Nanobody design against bacterioferritin

The target is bacterioferritin, an iron storage protein, from Betaproteobacteria. The site is a mostly helical surface with a few loop residues, where hydrophobic side chains lie among charged and polar ones.

Target sequence: MTEKNTGGSPLAPAHQLLNELIGAFWSASIQHQTHLALISALGLTNLSNQMQAHISDEPLTLKTLTDRLLDIGGTPDFTIAQPRIGHTLRSILEADLQVQEAGLPVLNQAIETLVALRDATTRRLIEDVLVGEEAHLSWLKNELSLLDRMGESLYLSVRVSATTA

Starting nanobody: DVQLVESGGGLVQPGGSLRLSCAASGFTSSIDLMGWFRQAPGKEREFIGAIDVKDGSTWYAYSEKGRFTISRDNSKNTLYLQMNSLRPEDTAVYYCAARGLFSPGFFNGGYWGQGTLVTVSS

Here is the predicted structure of the unmutated complex.
């Protein structure tokens, strides 16, 4: 009986995609949490509250992606790239912006691959991630634009307050 | 494997234009995304934009809005970066990058050229 190559499982591309994305999101999440702590240490409570709103669901997102990998018979096997840690307000925002901007084409490519694989469930999960990443990107662009227009001293002065919420 | 070679860098006056090229060779059928990055002295490498080599969709960094255009010539496996309205702040080494569907770390685990220097100075 002639056996077809089983190394070309129809699910292998989805396993590889999920592992790449899980690894990348771990790296980004480490970067985001580190930057949140740095901004909080500067006393910029208003800014840190806004940052937290964009990143607080990342552990659940990572678990959801990992659960999907397991559900389709994959094995966690990913590499976490070195996060980029900024040292100033501007470099923190710029590092986060760079990660978000470089990731958009990759997430869009992943969605197209999942369409071709007819894996609608994984596609939906990645689409949800993309929506959140675009919202985070928009916020970063706006903050950097405000920093540019106001200058750092004025920008900081309106970002320290979280009193009376 | 894929090899990327950038060209077209050089000295240009502020307000000028320059077109960079990136020739791809080797197993280029494995490439799905190509992109441009730059690194100014003393700064981190910065994403400029990317193009999907199959359908031509493009993404651009916020900082380069409207001044830079990415395009490619499929018949020559060549990626282009058209830069207009250049400023001294655009002085950097410009890198071409390419990746397939499954490159670890997005572009970081893909293929990179050696870079071409662009200097914007009067």
């Amino acid at each position: 009986m002639t056996e077809k190559n089983t190394g070309g499982s129809p699910l292998a591309p989805a396993h590889q995609l999920l592992n790449e994305l899980i690894g990348a999101f771990w790296s980004a999440s480490i970067q985001h949490q580190t930057h949140l702590a740095l901004i909080s240490a500067l006393g910029l409570t208003n800014l840190s509250n806004q940052m937290q709103a964009h990143i607080s669901d990342e552990p659940l997102t990572l678990k959801t992606l990992t659960d999907r990998l397991l559900d389709i018979g994959g094995t966690p096997d990913f590499t976490i790239a070195q996060p980029r840690i900024g040292h100033t307000l501007r470099s923190i925002l710029e590092a986060d912006l760079q990660v978000q901007e470089a990731g958009l084409p990759v997430l869009n490519q992943a969605i197209e691959t999942l369409v071709a694989l007819r894996d609608a469930t994984t596609r939906r999960l990645i689409e949800d991630v993309l929506v959140g990443e675009e919202a985070h990107l928009s916020w970063l662009k706006n903050e950097l634009s405000l920093l540019d227009r106001m200058g750092e001293s004025l920008y900081l002065s309106v970002r320290v307050s979280a009193t009376t919420a | 494997d894929v090899q990327l070679v950038e060209s077209g860098g050089g000295l240009v006056q502020p307000g000028g234009s320059l077109r960079l090229s990136c020739a791809a060779s080797g197993f280029t059928s494995s490439i799905d995304l190509m992109g441009w990055f730059r690194q100014a002295p003393g700064k981190e490498r910065e994403f400029i934009g990317a193009i999907d080599v199959k359908d031509g969709s493009t993404w651009y960094a916020y900082s380069e809005k409207g001044r830079f255009t990415i395009s490619r010539d499929n018949s020559k496996n060549t990626l282009y970066l058209q830069m207009n309205s250049l400023r001294p702040e655009d002085t950097a080494v410009y890198y071409c990058a390419a990746r397939g569907l499954f490159s670890p770390g997005f572009f970081n685990g893909g293929y990179w050229g050696q870079g071409t220097l662009v200097t914007v100075s009067s």

All structures and outcomes here come from computational prediction, and none has been confirmed by experiment. Residues are numbered sequentially along each chain, without an antibody numbering scheme. Each variant is made from the best design so far and compared with it.

Variant 1. W59Y changes a CDR2 tryptophan that rests against target P105 and N108. Predicted affinity decreases sharply, and the mutation is dropped. The nanobody has no reliable placement, possibly because tyrosine's single ring covers less of the proline and its neighbours than the indole does.

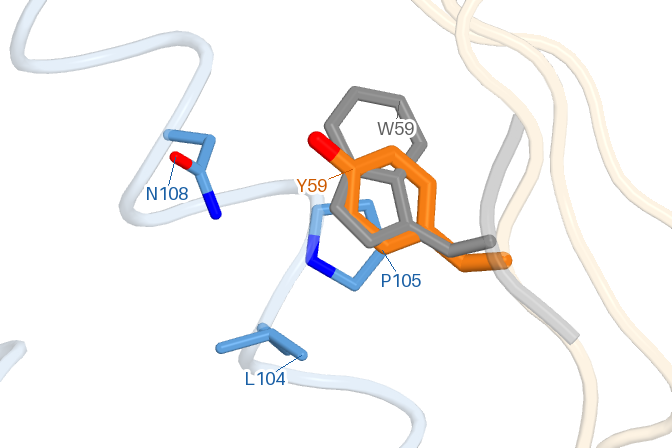
W59Y near target L104, P105 and N108, with the old side chain in gray, the new one in orange and target residues in blue. Each close-up shows one of several predicted models, with close polar atoms joined by dashes; only those that persist from model to model count as bonds in the text.

Variant 2. F106M replaces a CDR3 phenylalanine that contacts target L21, A24, G103 and V106. The variant comes out far behind in the prediction, with no dependable binding mode. Methionine is also hydrophobic, but its flexible chain probably fills this patch less well than a flat ring.

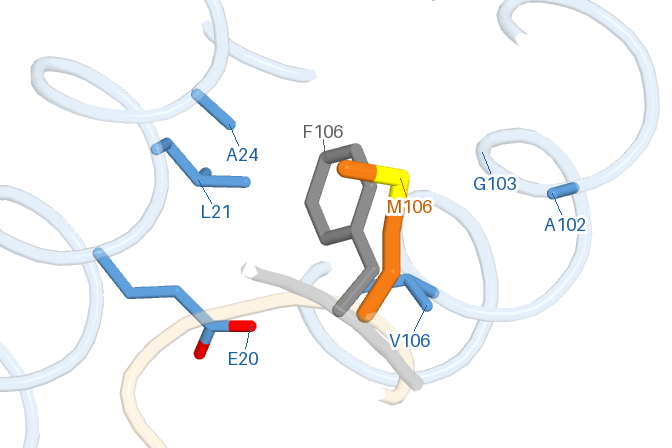
F106M overlaid on the earlier design's pose, with target L21, A24, G103 and V106.

Variant 3. D55S alters a CDR2 aspartate that makes no consistent contact with the target. Predicted affinity increases, and S55 is carried forward. The serine makes no consistent contact either, so contacts do not explain the gain. Removing a negative charge may suit a site with several acidic residues.

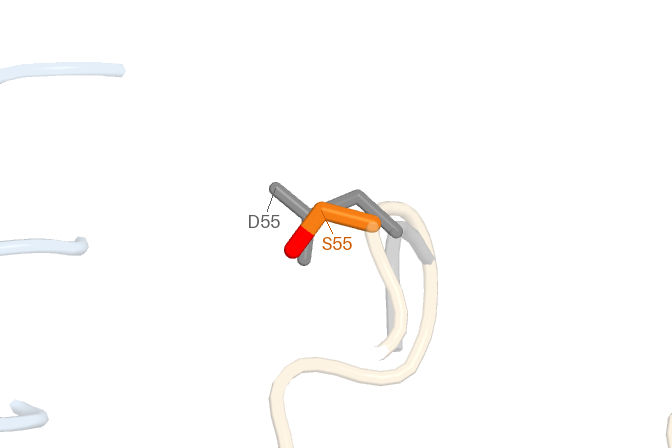
D55S, with no target residue close enough to be drawn.

Variant 4. L33Y in CDR1 is paired with L101Q in CDR3. Binder L33 touches target P105, V106 and Q109, while binder L101 touches target Q109 and T113. The pair falls far behind in the prediction, and the pose becomes uncertain. Tyrosine may crowd the helix, or glutamine may give up useful nonpolar contact; the effects cannot be separated.

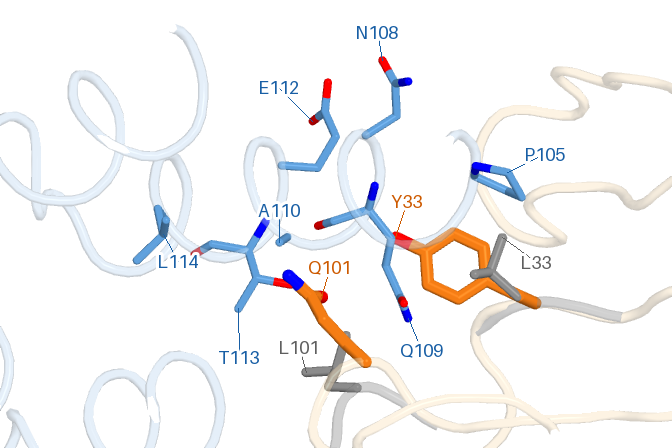
L33Y and L101Q overlaid on the earlier design's pose, with target P105, Q109 and T113.

Variant 5. W59Q puts an amide in place of the CDR2 indole, which now lies against target L104, P105 and N108. There is a large decrease in predicted affinity, and no convincing complex emerges. As with tyrosine, the loss of a broad packing surface is the likely cause.

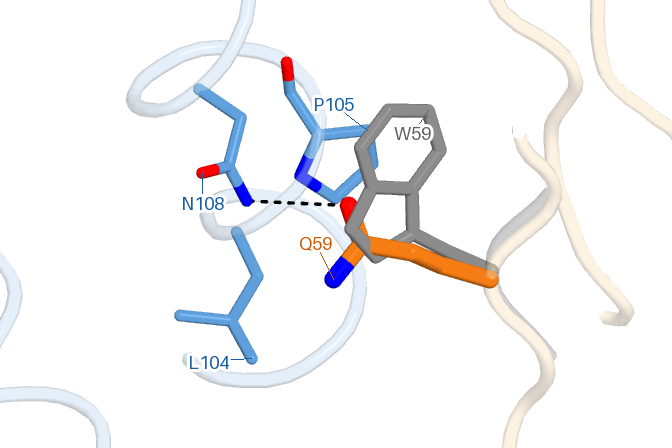
W59Q with target L104, P105 and N108.

Variant 6. F102W enlarges a CDR3 ring that meets target P13, Q16 and L17. The prediction puts this variant far behind and cannot place it reliably. The space beside this helix may be too tight for an indole.

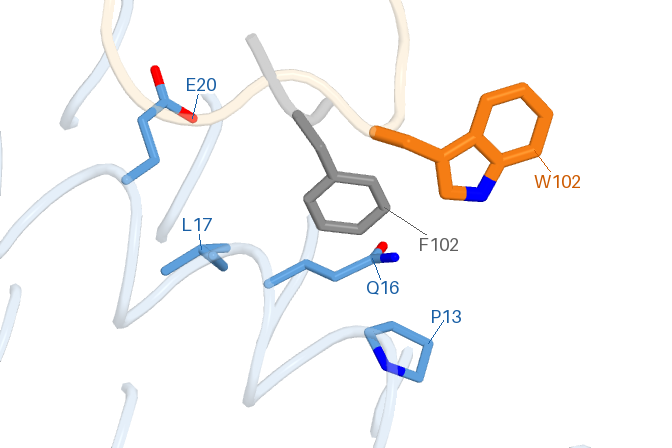
F102W overlaid on the earlier design's pose, with target P13, Q16, L17 and E20.

Variant 7. F102S swaps the same ring, on target P13, Q16 and L17, for a small polar group. Predicted affinity decreases. Serine only grazes target Q16, binder L101 picks up target P13 and L17, and a salt bridge from binder E44 to target R84 disappears. The leucine may partly stand in for the missing ring, which would explain a milder loss than with tryptophan.

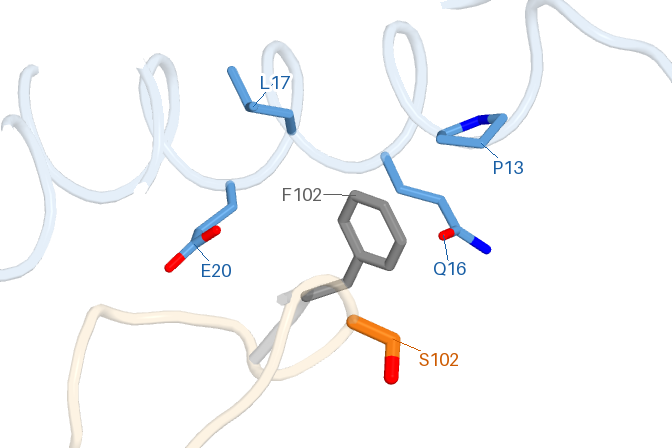
F102S with target P13, Q16, L17 and E20.

Variant 8. R99Y and F102Y introduce two tyrosines into CDR3. Binder R99 forms a salt bridge with target E20, touches V106 and hydrogen bonds to Q109; binder F102 covers target P13, Q16 and L17. Predicted affinity decreases steeply, leaving no trustworthy pose. The lost charge pair, the extra hydroxyl at position 102, or both could be responsible.

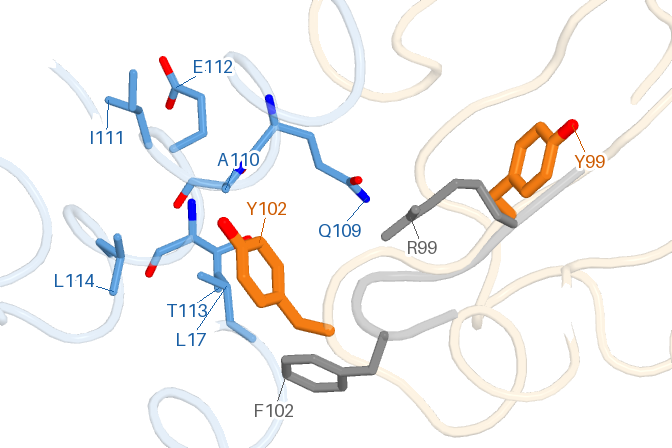
R99Y and F102Y overlaid on the earlier design's pose, with target L17, Q109, E112 and T113.

Variant 9. F106S removes the CDR3 ring that currently sits on target A24, G103 and V106. It ends up far behind in the prediction, with its placement unresolved. Together with the methionine result, this suggests that these small nonpolar residues need a bulky, rigid partner.

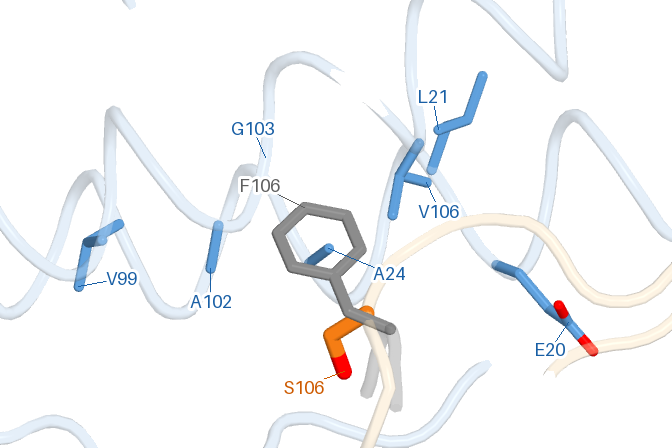
F106S with target L21, A24, G103 and V106.

Variant 10. S57K in CDR2 and G105L in CDR3 change two residues with no lasting target contact. The variant comes out ahead in the prediction, and both mutations are kept. Binder L105 makes a backbone hydrogen bond to target E20, K57 still lacks a steady partner, and binder F102 loses contact with target L17. Replacing glycine may stabilize the loop, and lysine may complement the acidic site, but neither effect is isolated.

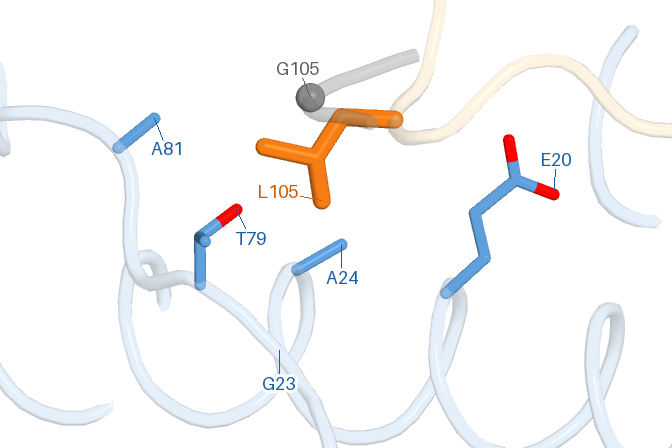
G105L with target E20, G23, A24, T79 and A81.

Variant 11. S55T alters a CDR2 residue without a regular target contact, while L105A trims the CDR3 residue whose backbone bonds to target E20. Predicted affinity is essentially unchanged, so the best design so far keeps S55 and L105. Binder T55 gains no steady contact, and A105 just brushes target E20. Unless the mutations offset each other, the leucine side chain seems to contribute little.

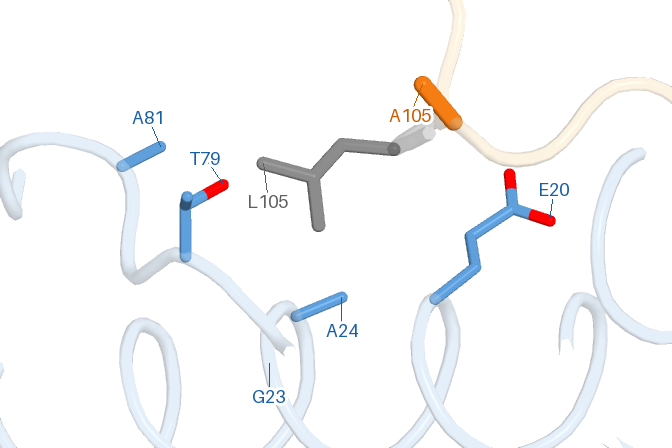
L105A with target E20, G23, A24, T79 and A81.

Variant 12. D32N neutralizes a CDR1 aspartate lying against target Q109. Predicted affinity increases, making this the best design so far. Binder N32 hydrogen bonds to target E112, and framework F47 gains contact with target P105. An amide probably suits the spot because it can donate a hydrogen bond to a glutamate that aspartate would repel.

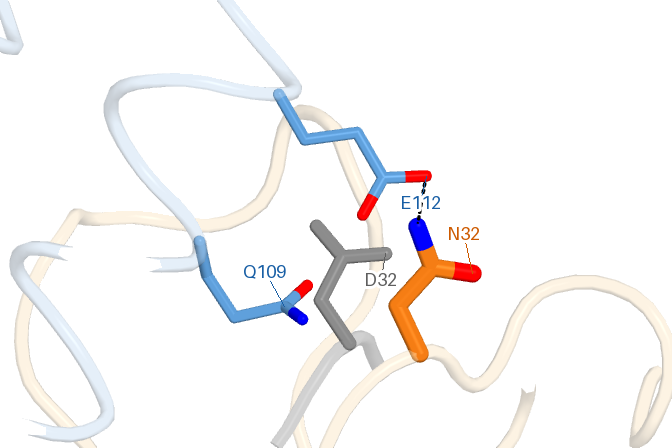
D32N with target Q109 and E112.

Variant 13. L33H replaces the CDR1 leucine, now touching target P105 and Q109. The variant trails by a wide margin in the prediction and has no settled pose. This single mutation suggests that a polar ring is a poor substitute for aliphatic packing beside the proline.

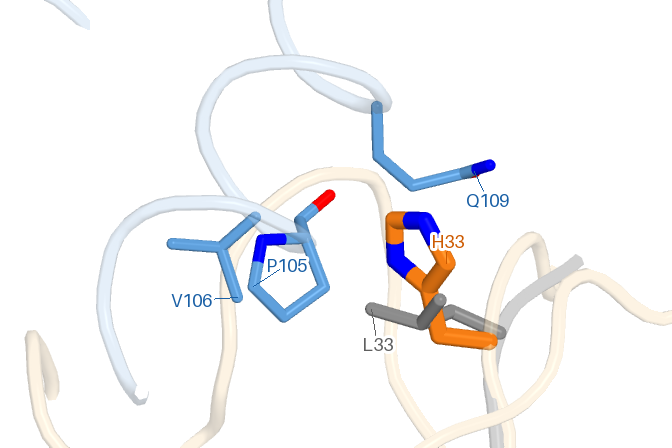
L33H overlaid on the earlier design's pose, with target P105, V106 and Q109.

Variant 14. R99W changes the CDR3 arginine, which at this stage only skims target Q109 and T113. Predicted affinity decreases. Tryptophan makes only marginal contact with target V106 and Q109. Hydrogen bonds from binder N32 to target E112 and binder Y62 to target D148 are lost, although binder F102 gains a backbone bond to target Q16. The indole may shift the interface while adding little packing of its own.

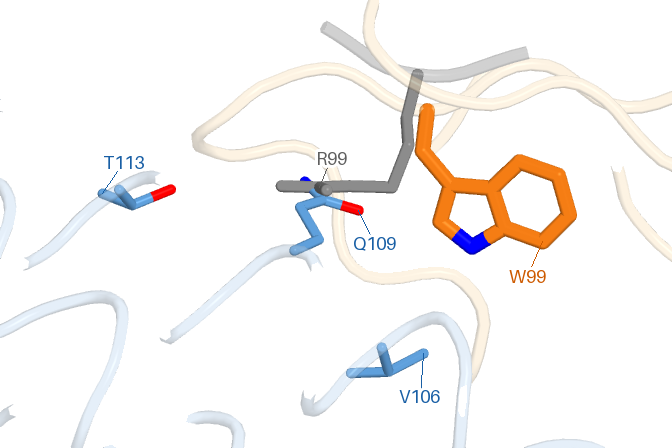
R99W with target V106, Q109 and T113.

Variant 15. L33D and L101I alter two leucines. The first, in CDR1, contacts target P105 and Q109; the second, in CDR3, contacts target E112 and T113, with a backbone hydrogen bond to the latter. Predicted affinity decreases greatly, and the complex is no longer well defined. A charge on the proline patch is a plausible cause, in line with L33H, but the isoleucine may also contribute.

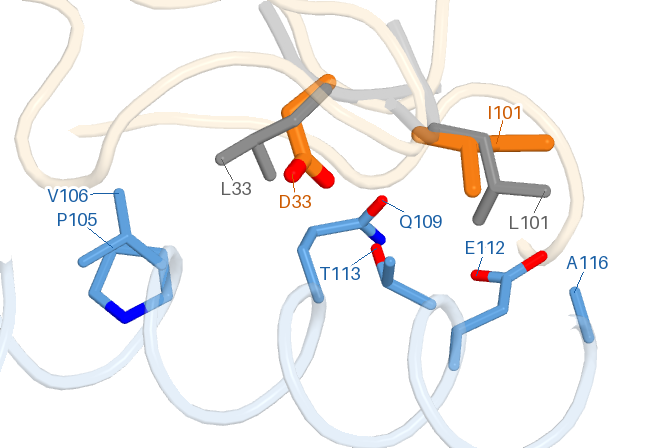
L33D and L101I overlaid on the earlier design's pose, with target P105, Q109, E112 and T113.

Variant 16. F107W enlarges a CDR3 ring that touches target V106. It comes out ahead in the prediction and is retained. Tryptophan keeps that contact, reaches target A102 and hydrogen bonds to its backbone. Binder R99 regains its salt bridge to target E20, while binder N32 loses its bond to target E112. The indole likely helps by offering more surface and an NH donor that phenylalanine lacks.

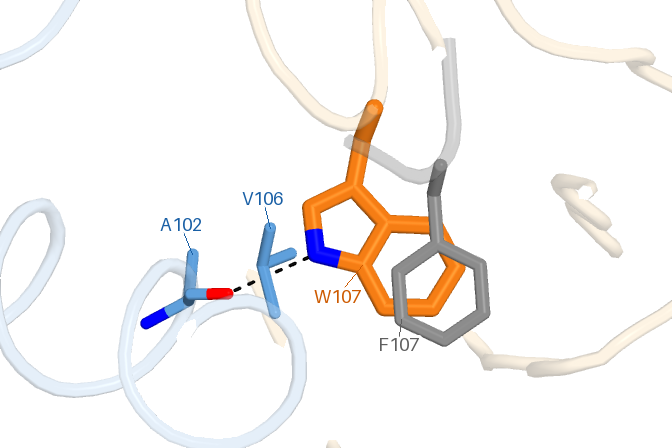
F107W with target A102 and V106.

Variant 17. W59Q is made again in the updated design, where the tryptophan still covers target L104, P105 and N108. The variant comes out behind in the prediction. Glutamine holds on to target P105 alone. The penalty is smaller than in variant 5, perhaps because the mutations kept since then help support the pose.

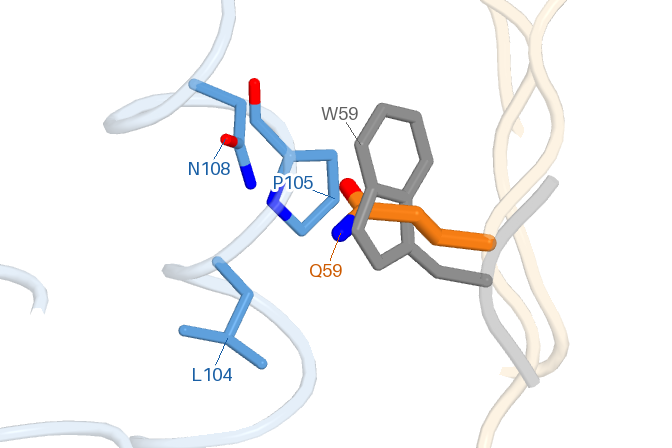
W59Q beside target L104, P105 and N108.

Variant 18. L33R is combined with R99T. Binder L33 rests on target P105, V106 and Q109, while binder R99 pairs with target E20 and touches V106. Predicted affinity decreases by a large amount. The new R33 hydrogen bonds to the target P105 backbone, touches Q109 and forms a salt bridge with E112. Binder T99 bonds to target Q109, and binder F102 trades target Q16 and L17 for T113 and L117. The new polar contacts apparently do not make up for the lost leucine packing, the missing E20 bridge and the rearranged CDR3 contacts, though neither mutation can be blamed alone.

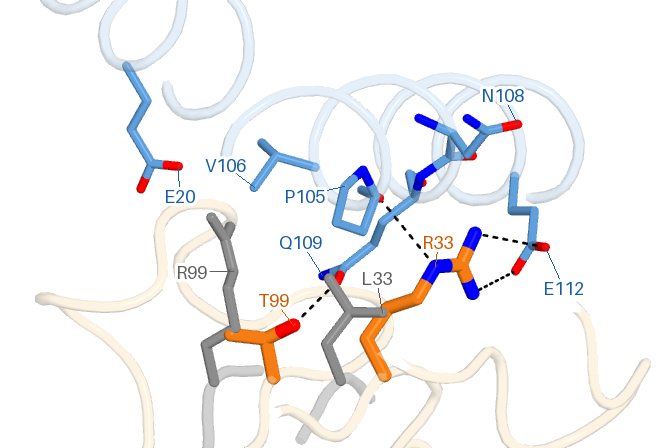
L33R and R99T with target E20, P105, V106, Q109 and E112.

The best design overall is variant 16, which carries D32N, D55S, S57K, G105L and F107W and comes out far ahead of the starting nanobody in the prediction.

Final sequence: DVQLVESGGGLVQPGGSLRLSCAASGFTSSINLMGWFRQAPGKEREFIGAIDVKSGKTWYAYSEKGRFTISRDNSKNTLYLQMNSLRPEDTAVYYCAARGLFSPLFWNGGYWGQGTLVTVSS

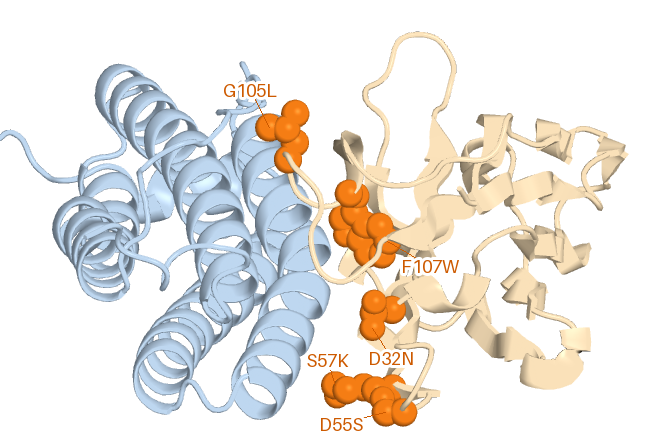
The final complex, with the target in pale blue, the binder in pale orange and side chains that differ from the start as orange spheres.

The predictions favor a binder that covers target A102 to V106 with closely fitting hydrophobic side chains: leucine at binder position 33, tryptophan at 59 and 107, and phenylalanine at 106, which also reaches target L21 and A24. Phenylalanine at binder position 102 suits target P13, Q16 and L17 better than tryptophan or serine does. Framework F47 and Y62 add packing and backbone hydrogen bonds to target Q98 and E101, respectively, but are untested by mutation.

Around this core, the predictions favor side chains compatible with an acidic surface: arginine at binder position 99 opposite target E20, and neutral residues in place of aspartate at 32 and 55. K57 and L105 are favored as a pair, with alanine apparently tolerated at 105. The changes to avoid are shrinking the aromatics at 59, 102 or 106, enlarging the one at 102, replacing R99, and putting polar or charged groups at 33, even when they offer new hydrogen bonds.